The target was phosphoribosyl-dephospho-CoA transferase from Gammaproteobacteria.

Target sequence: MASIDRAMLRPHDLVWGLTPEQLPADAPAWVSETLRERPPVVIRRAPAEPGWVPVGVRGRGREQRYATWLRLDRLTRKVSPEALARARRWRRHAQPQWPVLRALGLLQARLDGCGLCWGPTGSAGFELASGLPALHPASDLDLLLRTPAPLGREQARQLLRLLDGMPCPVDVQLETPNGGIALREWASGAARVLLKGREGPALVADPWELAQ

Starting minibinder sequence: MELRFKDPEEYYRFIDEFIRELEAAAREAEARGDEEEAALYRRMARAFKFVLDDKDRAYAQKVLKLIPELFTPEERERLLRDLERFAERYLRR

A model of the two together, with the target as the first chain:
Amino acid sequence: MASIDRAMLRPHDLVWGLTPEQLPADAPAWVSETLRERPPVVIRRAPAEPGWVPVGVRGRGREQRYATWLRLDRLTRKVSPEALARARRWRRHAQPQWPVLRALGLLQARLDGCGLCWGPTGSAGFELASGLPALHPASDLDLLLRTPAPLGREQARQLLRLLDGMPCPVDVQLETPNGGIALREWASGAARVLLKGREGPALVADPWELAQ
Amino acid sequence: MELRFKDPEEYYRFIDEFIRELEAAAREAEARGDEEEAALYRRMARAFKFVLDDKDRAYAQKVLKLIPELFTPEERERLLRDLERFAERYLRR
């Protein structure tokens, strides 16, 4: 049986294996109910003990959010945002005319040409990976771009312009080695941007080169 | 200003509804042709969406405390006024 190495697990990856029996006794009832559907959970950017993976459970409403941990030896499957994009999973969706899915189709050629790994996250990523309902006709599109090397502000503005004319709002997060930032913030020229790092959020001037 | 909620899920619902308020304001500004105001409301909405991205409430609360610092003093004053007005309406329901 192949095991999944924790080093291959990154924030925003979707993973399976969390069951109701693994929950703390004080977990809200909706979490147990949600896990009975055997949904994926999302890897969070947080510290965790060896052998554990920090994960988040989404409920039906945006207000239903629960942070917990998954034992690495209970993890059975992983789907990254990039894997969803490579597979073009939106092409198999029952409602391809919804603005969020049309946006994915329109952006695919533009983003494939930018030289960065990318893929859907949020409700789109969840539904495309699991088949469990999360999208509706008015859903926004959440995207992740992996930026292991520094991305310049002008390059960020060029990326932001690729989102012009989309049939729904598109939110892009840049995943740097130090954490996540919003593309729109970085493209705006703000002197500091909000970085969501493993050890906590911070305002930073350059998310790729943290100052002392 | 400290906002107290009966349960943790109401915290996220409050933020989600405020995001919708900001997005509506952006659409209204766009309809008037005020592109700068529309862009500001979209930036504000996106910043609060970054809060909702976190499944860990303590982390999200730390993010929320930093959001005003993403804006100029004038923008921050507008944001806080809008938030106060929204909070008053929300708490009356």

All structures described here were computed, and every effect on binding reflects a calculated interface score rather than a measurement.

The first variant carried Y12F in helix 1 of the binder, where the tyrosine had rested against the target's E63 and R65. It was predicted to bind better and became the running best. The phenylalanine kept both contacts, while the binder's E9 lost a hydrogen bond to target W30. The ring apparently sufficed to pack against these long side chains, although the contacts did not explain why removing the hydroxyl helped.

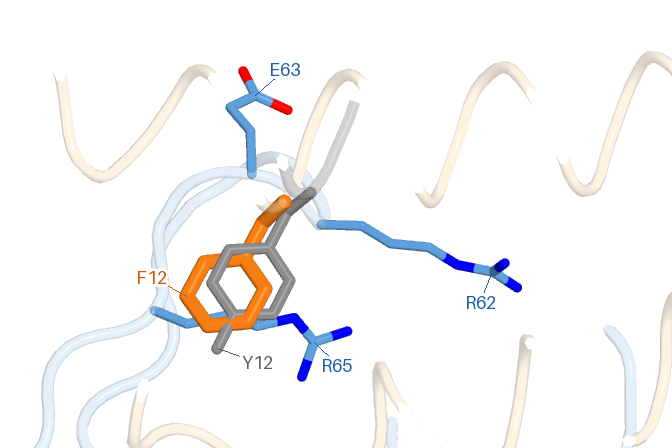
Y12F beside target R62, E63 and R65, with the old side chain in gray, the new one in orange and target residues in blue. Dashes in these pictures mark polar contacts in a single prediction; some don't hold up in repeat predictions, and the text doesn't count them.

In helix 2, F50S replaced a phenylalanine that lay against target Q173, I181, L194 and K196 and made a backbone hydrogen bond to K196. Predicted binding was greatly reduced. The serine found no lasting partner, and the binder adopted a different pose. The large nonpolar ring had probably anchored the helix on this partly hydrophobic patch.

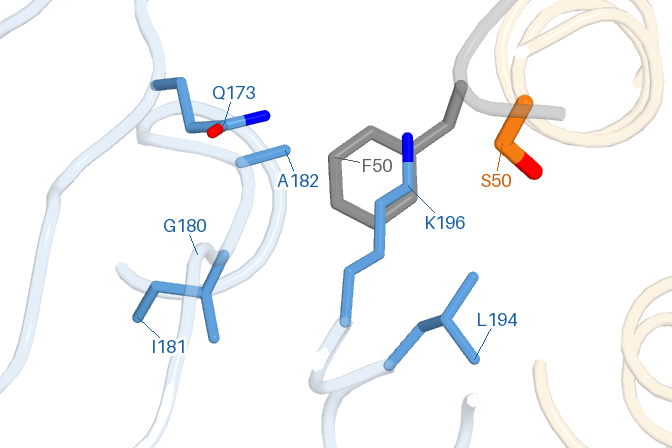
F50S with target Q173, I181, L194 and K196.

The mutation R13V shortened a helix 1 side chain that had leaned on target E63. The variant was inferior by the score. Valine still touched E63, and the binder even regained the hydrogen bond from E9 to target W30 and added a salt bridge from R46 to target D171. The cost may have come from removing a positive charge beside E63, or from valine's poor fit in helices.

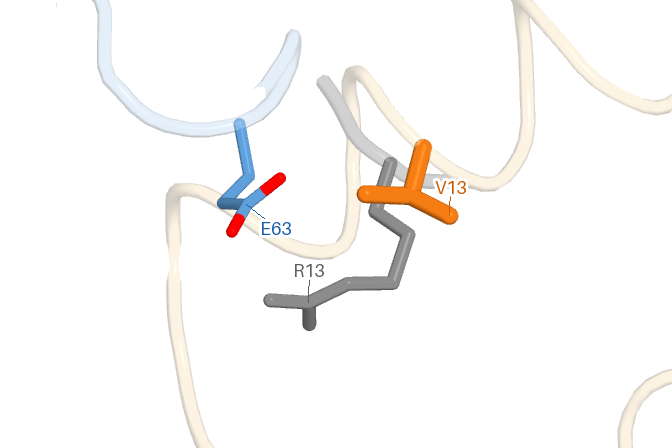
R13V next to target E63.

L52K and D54A were made together. L52, in helix 2, had formed a backbone hydrogen bond to target R65, and D54, in the following loop, had packed against target K196 and formed a salt bridge with it. The pair was predicted to impair binding severely, and the binder could not be placed reliably. A new positive charge near R65 and the loss of the acid facing K196 were both plausible causes, but their effects could not be separated.

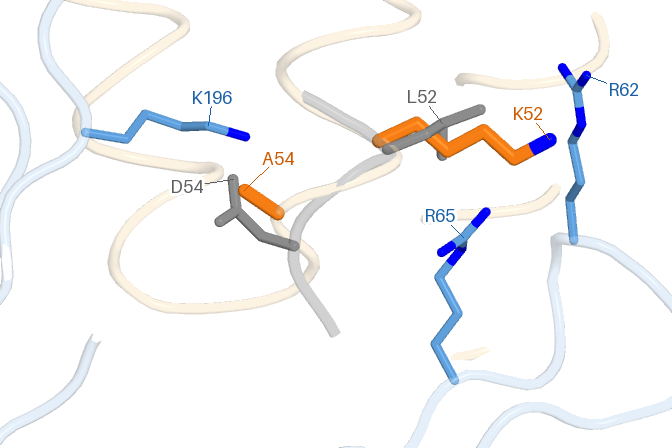
L52K and D54A laid onto the earlier design's pose, with target R62, R65 and K196.

Another variant combined R46W in helix 2 with V63Y in helix 3. R46 had lain against the similarly charged target R184, and V63 against target L194, K196 and P201. This design was predicted to bind far worse. In a shifted pose, W46 met target Q173, I181, A182 and L194, while Y63 touched only P201. The tryptophan may have competed for the patch used by the binder's F50, which lost Q173, though crowding by the tyrosine could also have contributed.

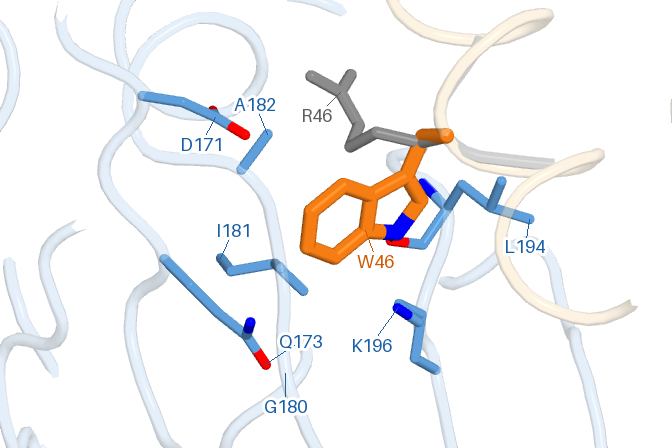
R46W with target Q173, I181, A182 and L194, the old binder laid onto the new pose.

D54W exchanged the loop aspartate that paired with target K196 for a bulky aromatic residue. It was predicted to weaken binding greatly. The tryptophan settled instead on target V42, R44, G56, V57 and R65, the pose moved, and the binder's F12 and R13 came away from target E63. The new packing seemingly could not repay the loss of the salt bridge and the helix 1 contacts.

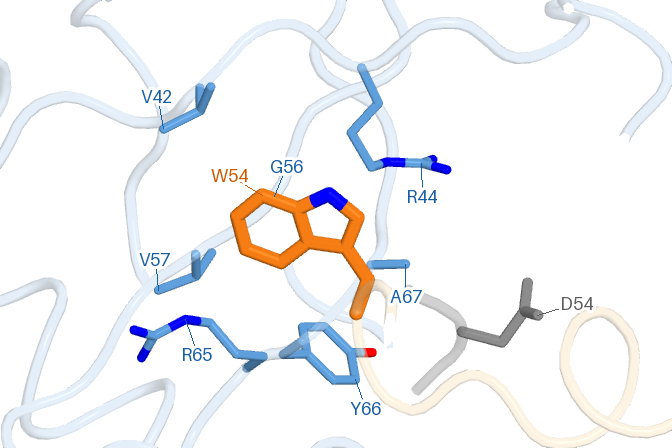
D54W with target V42, R44, G56, V57 and R65, the old binder superimposed on the new pose.

F50N put a small amide in place of the helix 2 ring that covered target Q173, I181, L194 and K196. The variant was far inferior by the score, and no dependable pose emerged. As with serine, a short polar side chain was probably unable to replace the nonpolar surface of phenylalanine.

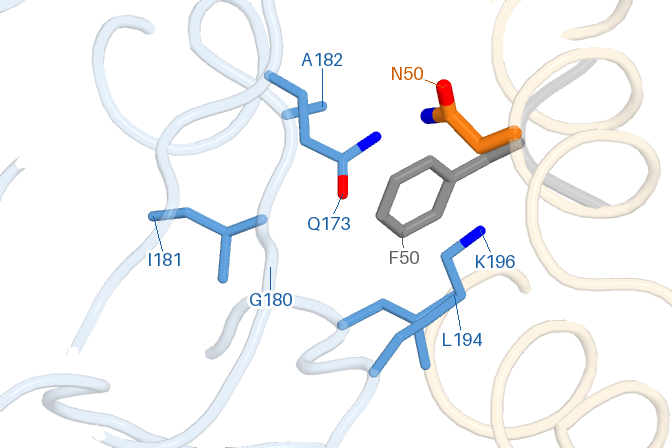
F50N laid onto the earlier design's pose, with target Q173, I181, L194 and K196.

E9D and L66V each trimmed a side chain by one carbon. In helix 1, E9 had hydrogen-bonded to target Q64 and touched the likewise acidic E63; in helix 3, L66 had rested on target P201 and A202. Predicted binding was reduced. D9 hydrogen-bonded to target W30, V66 moved to target L194 and L203, and the binder's L70 lost contact with target E185. Shorter reach at either position might have been responsible.

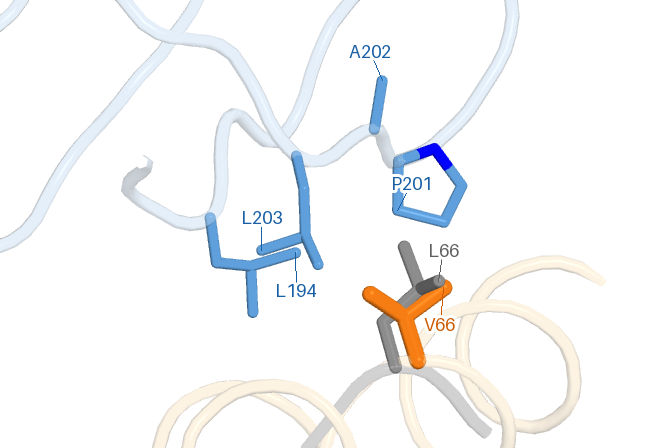
L66V among target L194, P201, A202 and L203.

At the end of helix 2, D53K reversed the charge of a residue that had a hydrogen bond to target Q173 and a salt bridge to target K196. The mutation was predicted to impair binding greatly. The lysine formed its own salt bridge, with target D142, but the binder's F50, K55 and L70 lost contact with target Q173, V57 and E185, respectively. One new ion pair apparently did not offset the loss of the original partners and the looser packing.

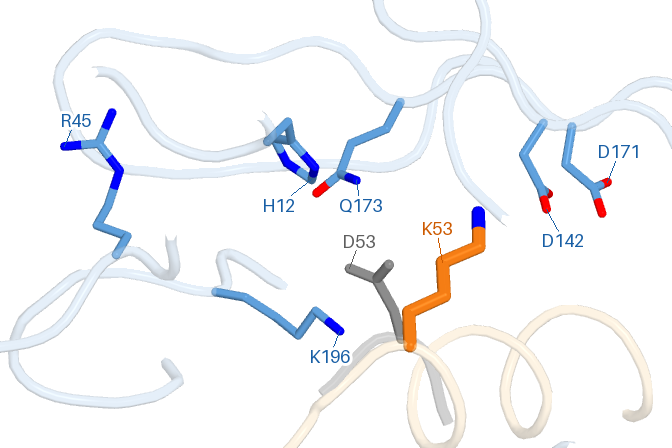
D53K with target D142, Q173 and K196.

F50T and V63W altered two residues, in helices 2 and 3, that shared target L194 and K196. F50 had also touched target Q173 and I181, and V63 target P201. The variant was predicted to bind much worse, and its placement was uncertain. Losing the F50 ring could have been enough, given the serine and asparagine results, so the effect of the tryptophan remained unknown.

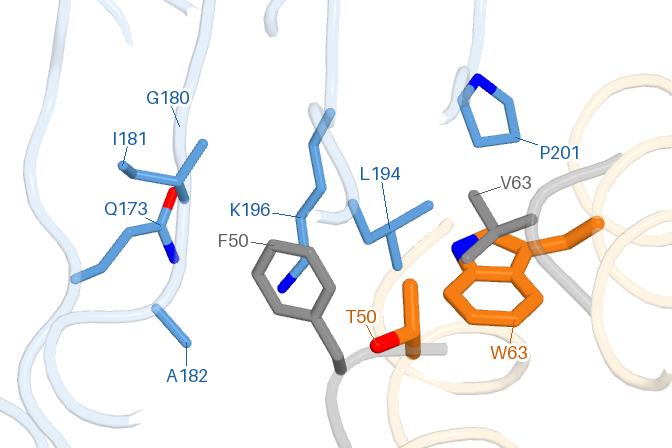
F50T and V63W with target Q173, I181, L194, K196 and P201.

F12L removed the helix 1 ring that lay against target E63 and R65. It was predicted to weaken binding. Leucine retained only E63, while farther away the binder's D53 lost its salt bridge to target K196 and D56 left target A67. Since both tyrosine and phenylalanine had reached R65, a flat aromatic face probably suited this site better than a branched aliphatic chain.

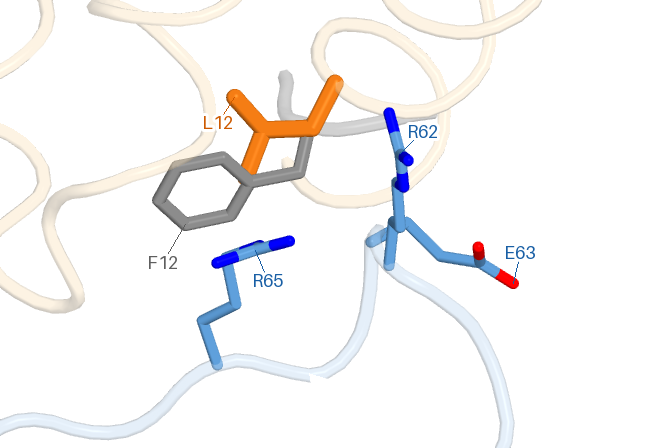
F12L beside target R62, E63 and R65.

D54F and K55R changed adjacent loop residues. D54 had paired with target K196, while K55 had stretched across target V42, G56, V57, R58 and the positively charged R65, with a main-chain hydrogen bond to A67. Predicted binding was sharply reduced. F54 took over much of the lysine's surface, and R55 lay near another positive residue, target R44, while hydrogen-bonding to the backbone of target R45. The resemblance to D54W suggested that an aromatic residue at position 54 misdirected the loop, although the arginine was not tested alone.

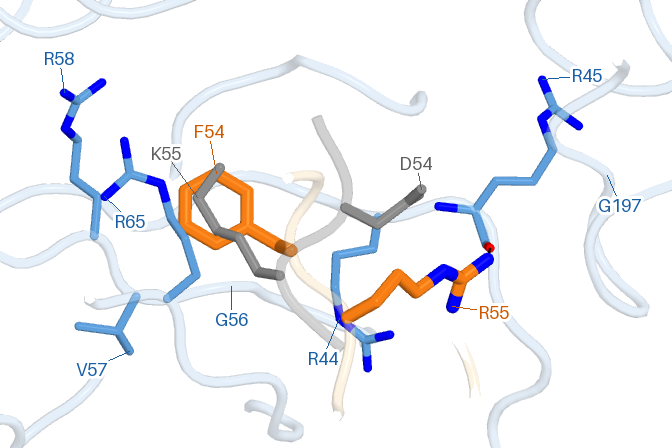
D54F and K55R with target R44, R45, G56, V57, R58 and R65.

The same two positions were then mutated as D54E and K55T, lengthening the acid that faced target K196 and removing the positive charge beside target R65. This variant was superior by the score and became the running best, with Y12F retained. E54 kept the salt bridge to K196, and T55 made a smaller contact, with target G56 and R65. Elsewhere, the binder's F50 reached target A182, D53 gained a backbone hydrogen bond to target R58, and E9 bonded to target W30 again, although K49 lost its salt bridges to target D140 and D171. Relief of repulsion near R65 and the longer reach of glutamate were both credible explanations, and neither mutation could be credited alone.

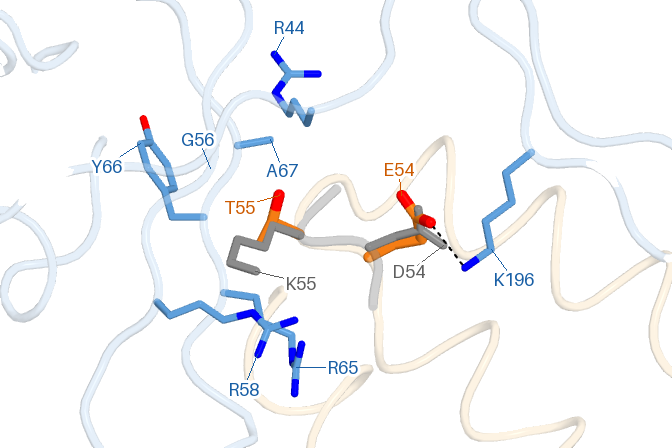
D54E and K55T with target G56, R58, R65 and K196.

F50S was tried again on this background, where the phenylalanine touched target A182 and made a backbone hydrogen bond to target K196. The variant was predicted to bind worse than the running best. Serine preserved the hydrogen bond but lost the packing, which again pointed to a role for the ring. The penalty was smaller than before, perhaps because the altered loop helped hold the binder in place.

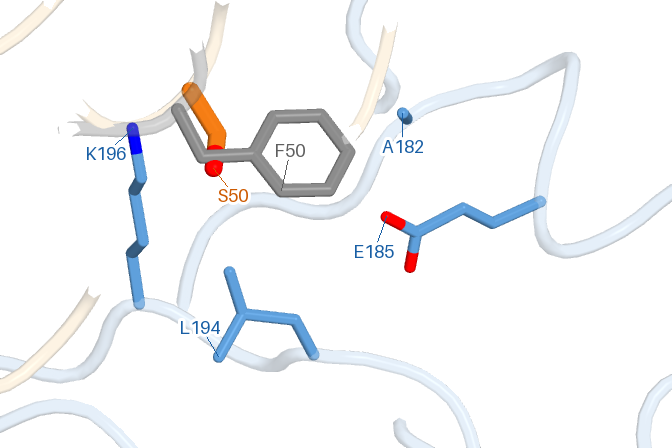
F50S with target A182, E185, L194 and K196.

E2D shortened an acid in the binder's N-terminal loop that had no persistent contact with the target. Predicted binding was essentially unchanged, and the mutation was not kept. The aspartate also lacked a partner, as might be expected of a conservative change away from the interface.

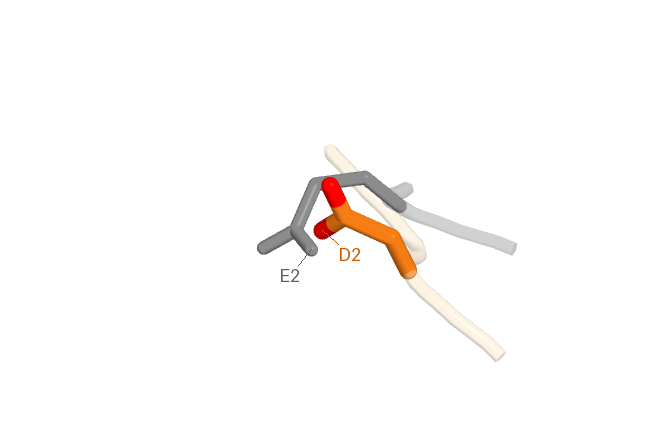
E2D, with no target residue near enough to be drawn.

In helix 3, K62A cut back a lysine that had rested on target P201. The variant was about equal by the score, so the running best stood. Alanine still touched P201, suggesting that the lysine's length and charge added little. Among other changes, the binder's K49 regained a salt bridge to target D140, while E69 lost one to target R192.

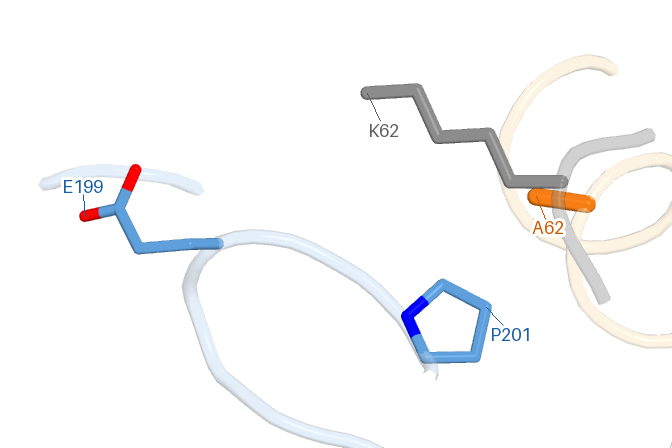
K62A near target E199 and P201.

T55H placed an imidazole at the loop position where threonine touched target G56 and R65. The variant was predicted to bind about as well, and threonine was retained. Histidine added contacts with target V57 and A67, but the binder lost the R13 salt bridge to target E63 and the D53 backbone hydrogen bond to target R58. Gains and losses may have cancelled, with the site accepting largely uncharged side chains of different sizes.

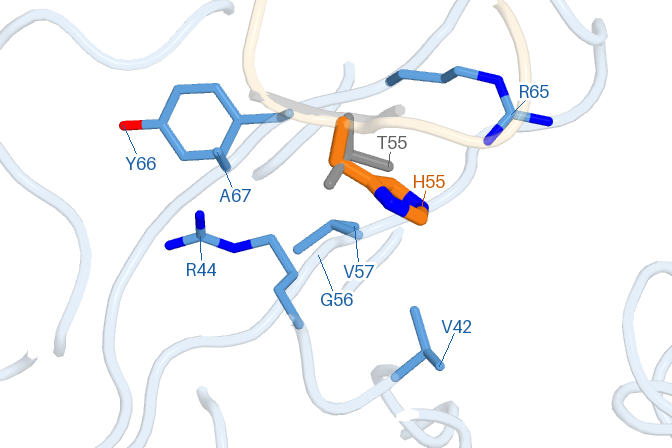
T55H with target G56, V57, R65 and A67.

The best design overall carried Y12F, D54E and K55T. It was predicted to bind far better than the starting design, and its interface was modelled with confidence.

Final sequence: MELRFKDPEEYFRFIDEFIRELEAAAREAEARGDEEEAALYRRMARAFKFVLDETDRAYAQKVLKLIPELFTPEERERLLRDLERFAERYLRR

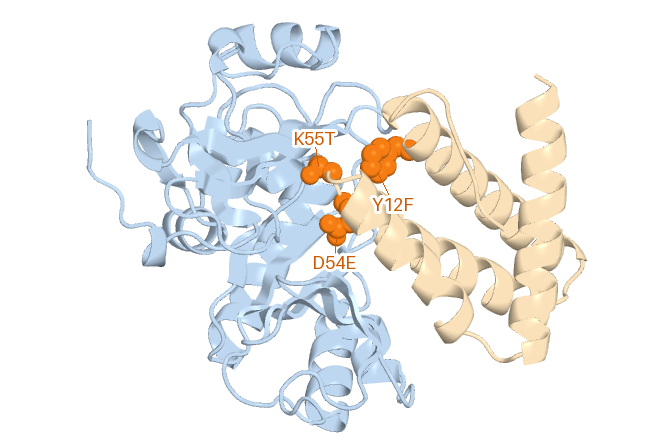
The final complex, with the target in pale blue, the binder in pale orange and the side chains changed by Y12F, D54E and K55T as orange spheres.

Taken together, the predictions favored a binder with phenylalanine at two positions. F12 lay against target E63 and R65, where it outperformed both tyrosine and leucine, and F50 lay by target A182 and K196, where every variant with a small polar replacement fared worse. They also favored arginine over valine at position 13, beside target E63, and aspartate over lysine at position 53. In the loop, the preferred combination was an acid at position 54 to pair with target K196, followed by threonine or histidine against target G56 and R65.

Helix 3 completed the modelled interface, with Y59, V63 and L66 gathered around target P201, though none of these was mutated alone. Positions 2 and 62 tolerated the changes tried. The predictions argued against aromatic residues at position 54 and, less conclusively because the mutations came in pairs, against lysine at 52, bulky rings at 46 and 63, and shorter side chains at 9 and 66. New contacts generally brought no predicted benefit when they displaced those already holding the binder in position.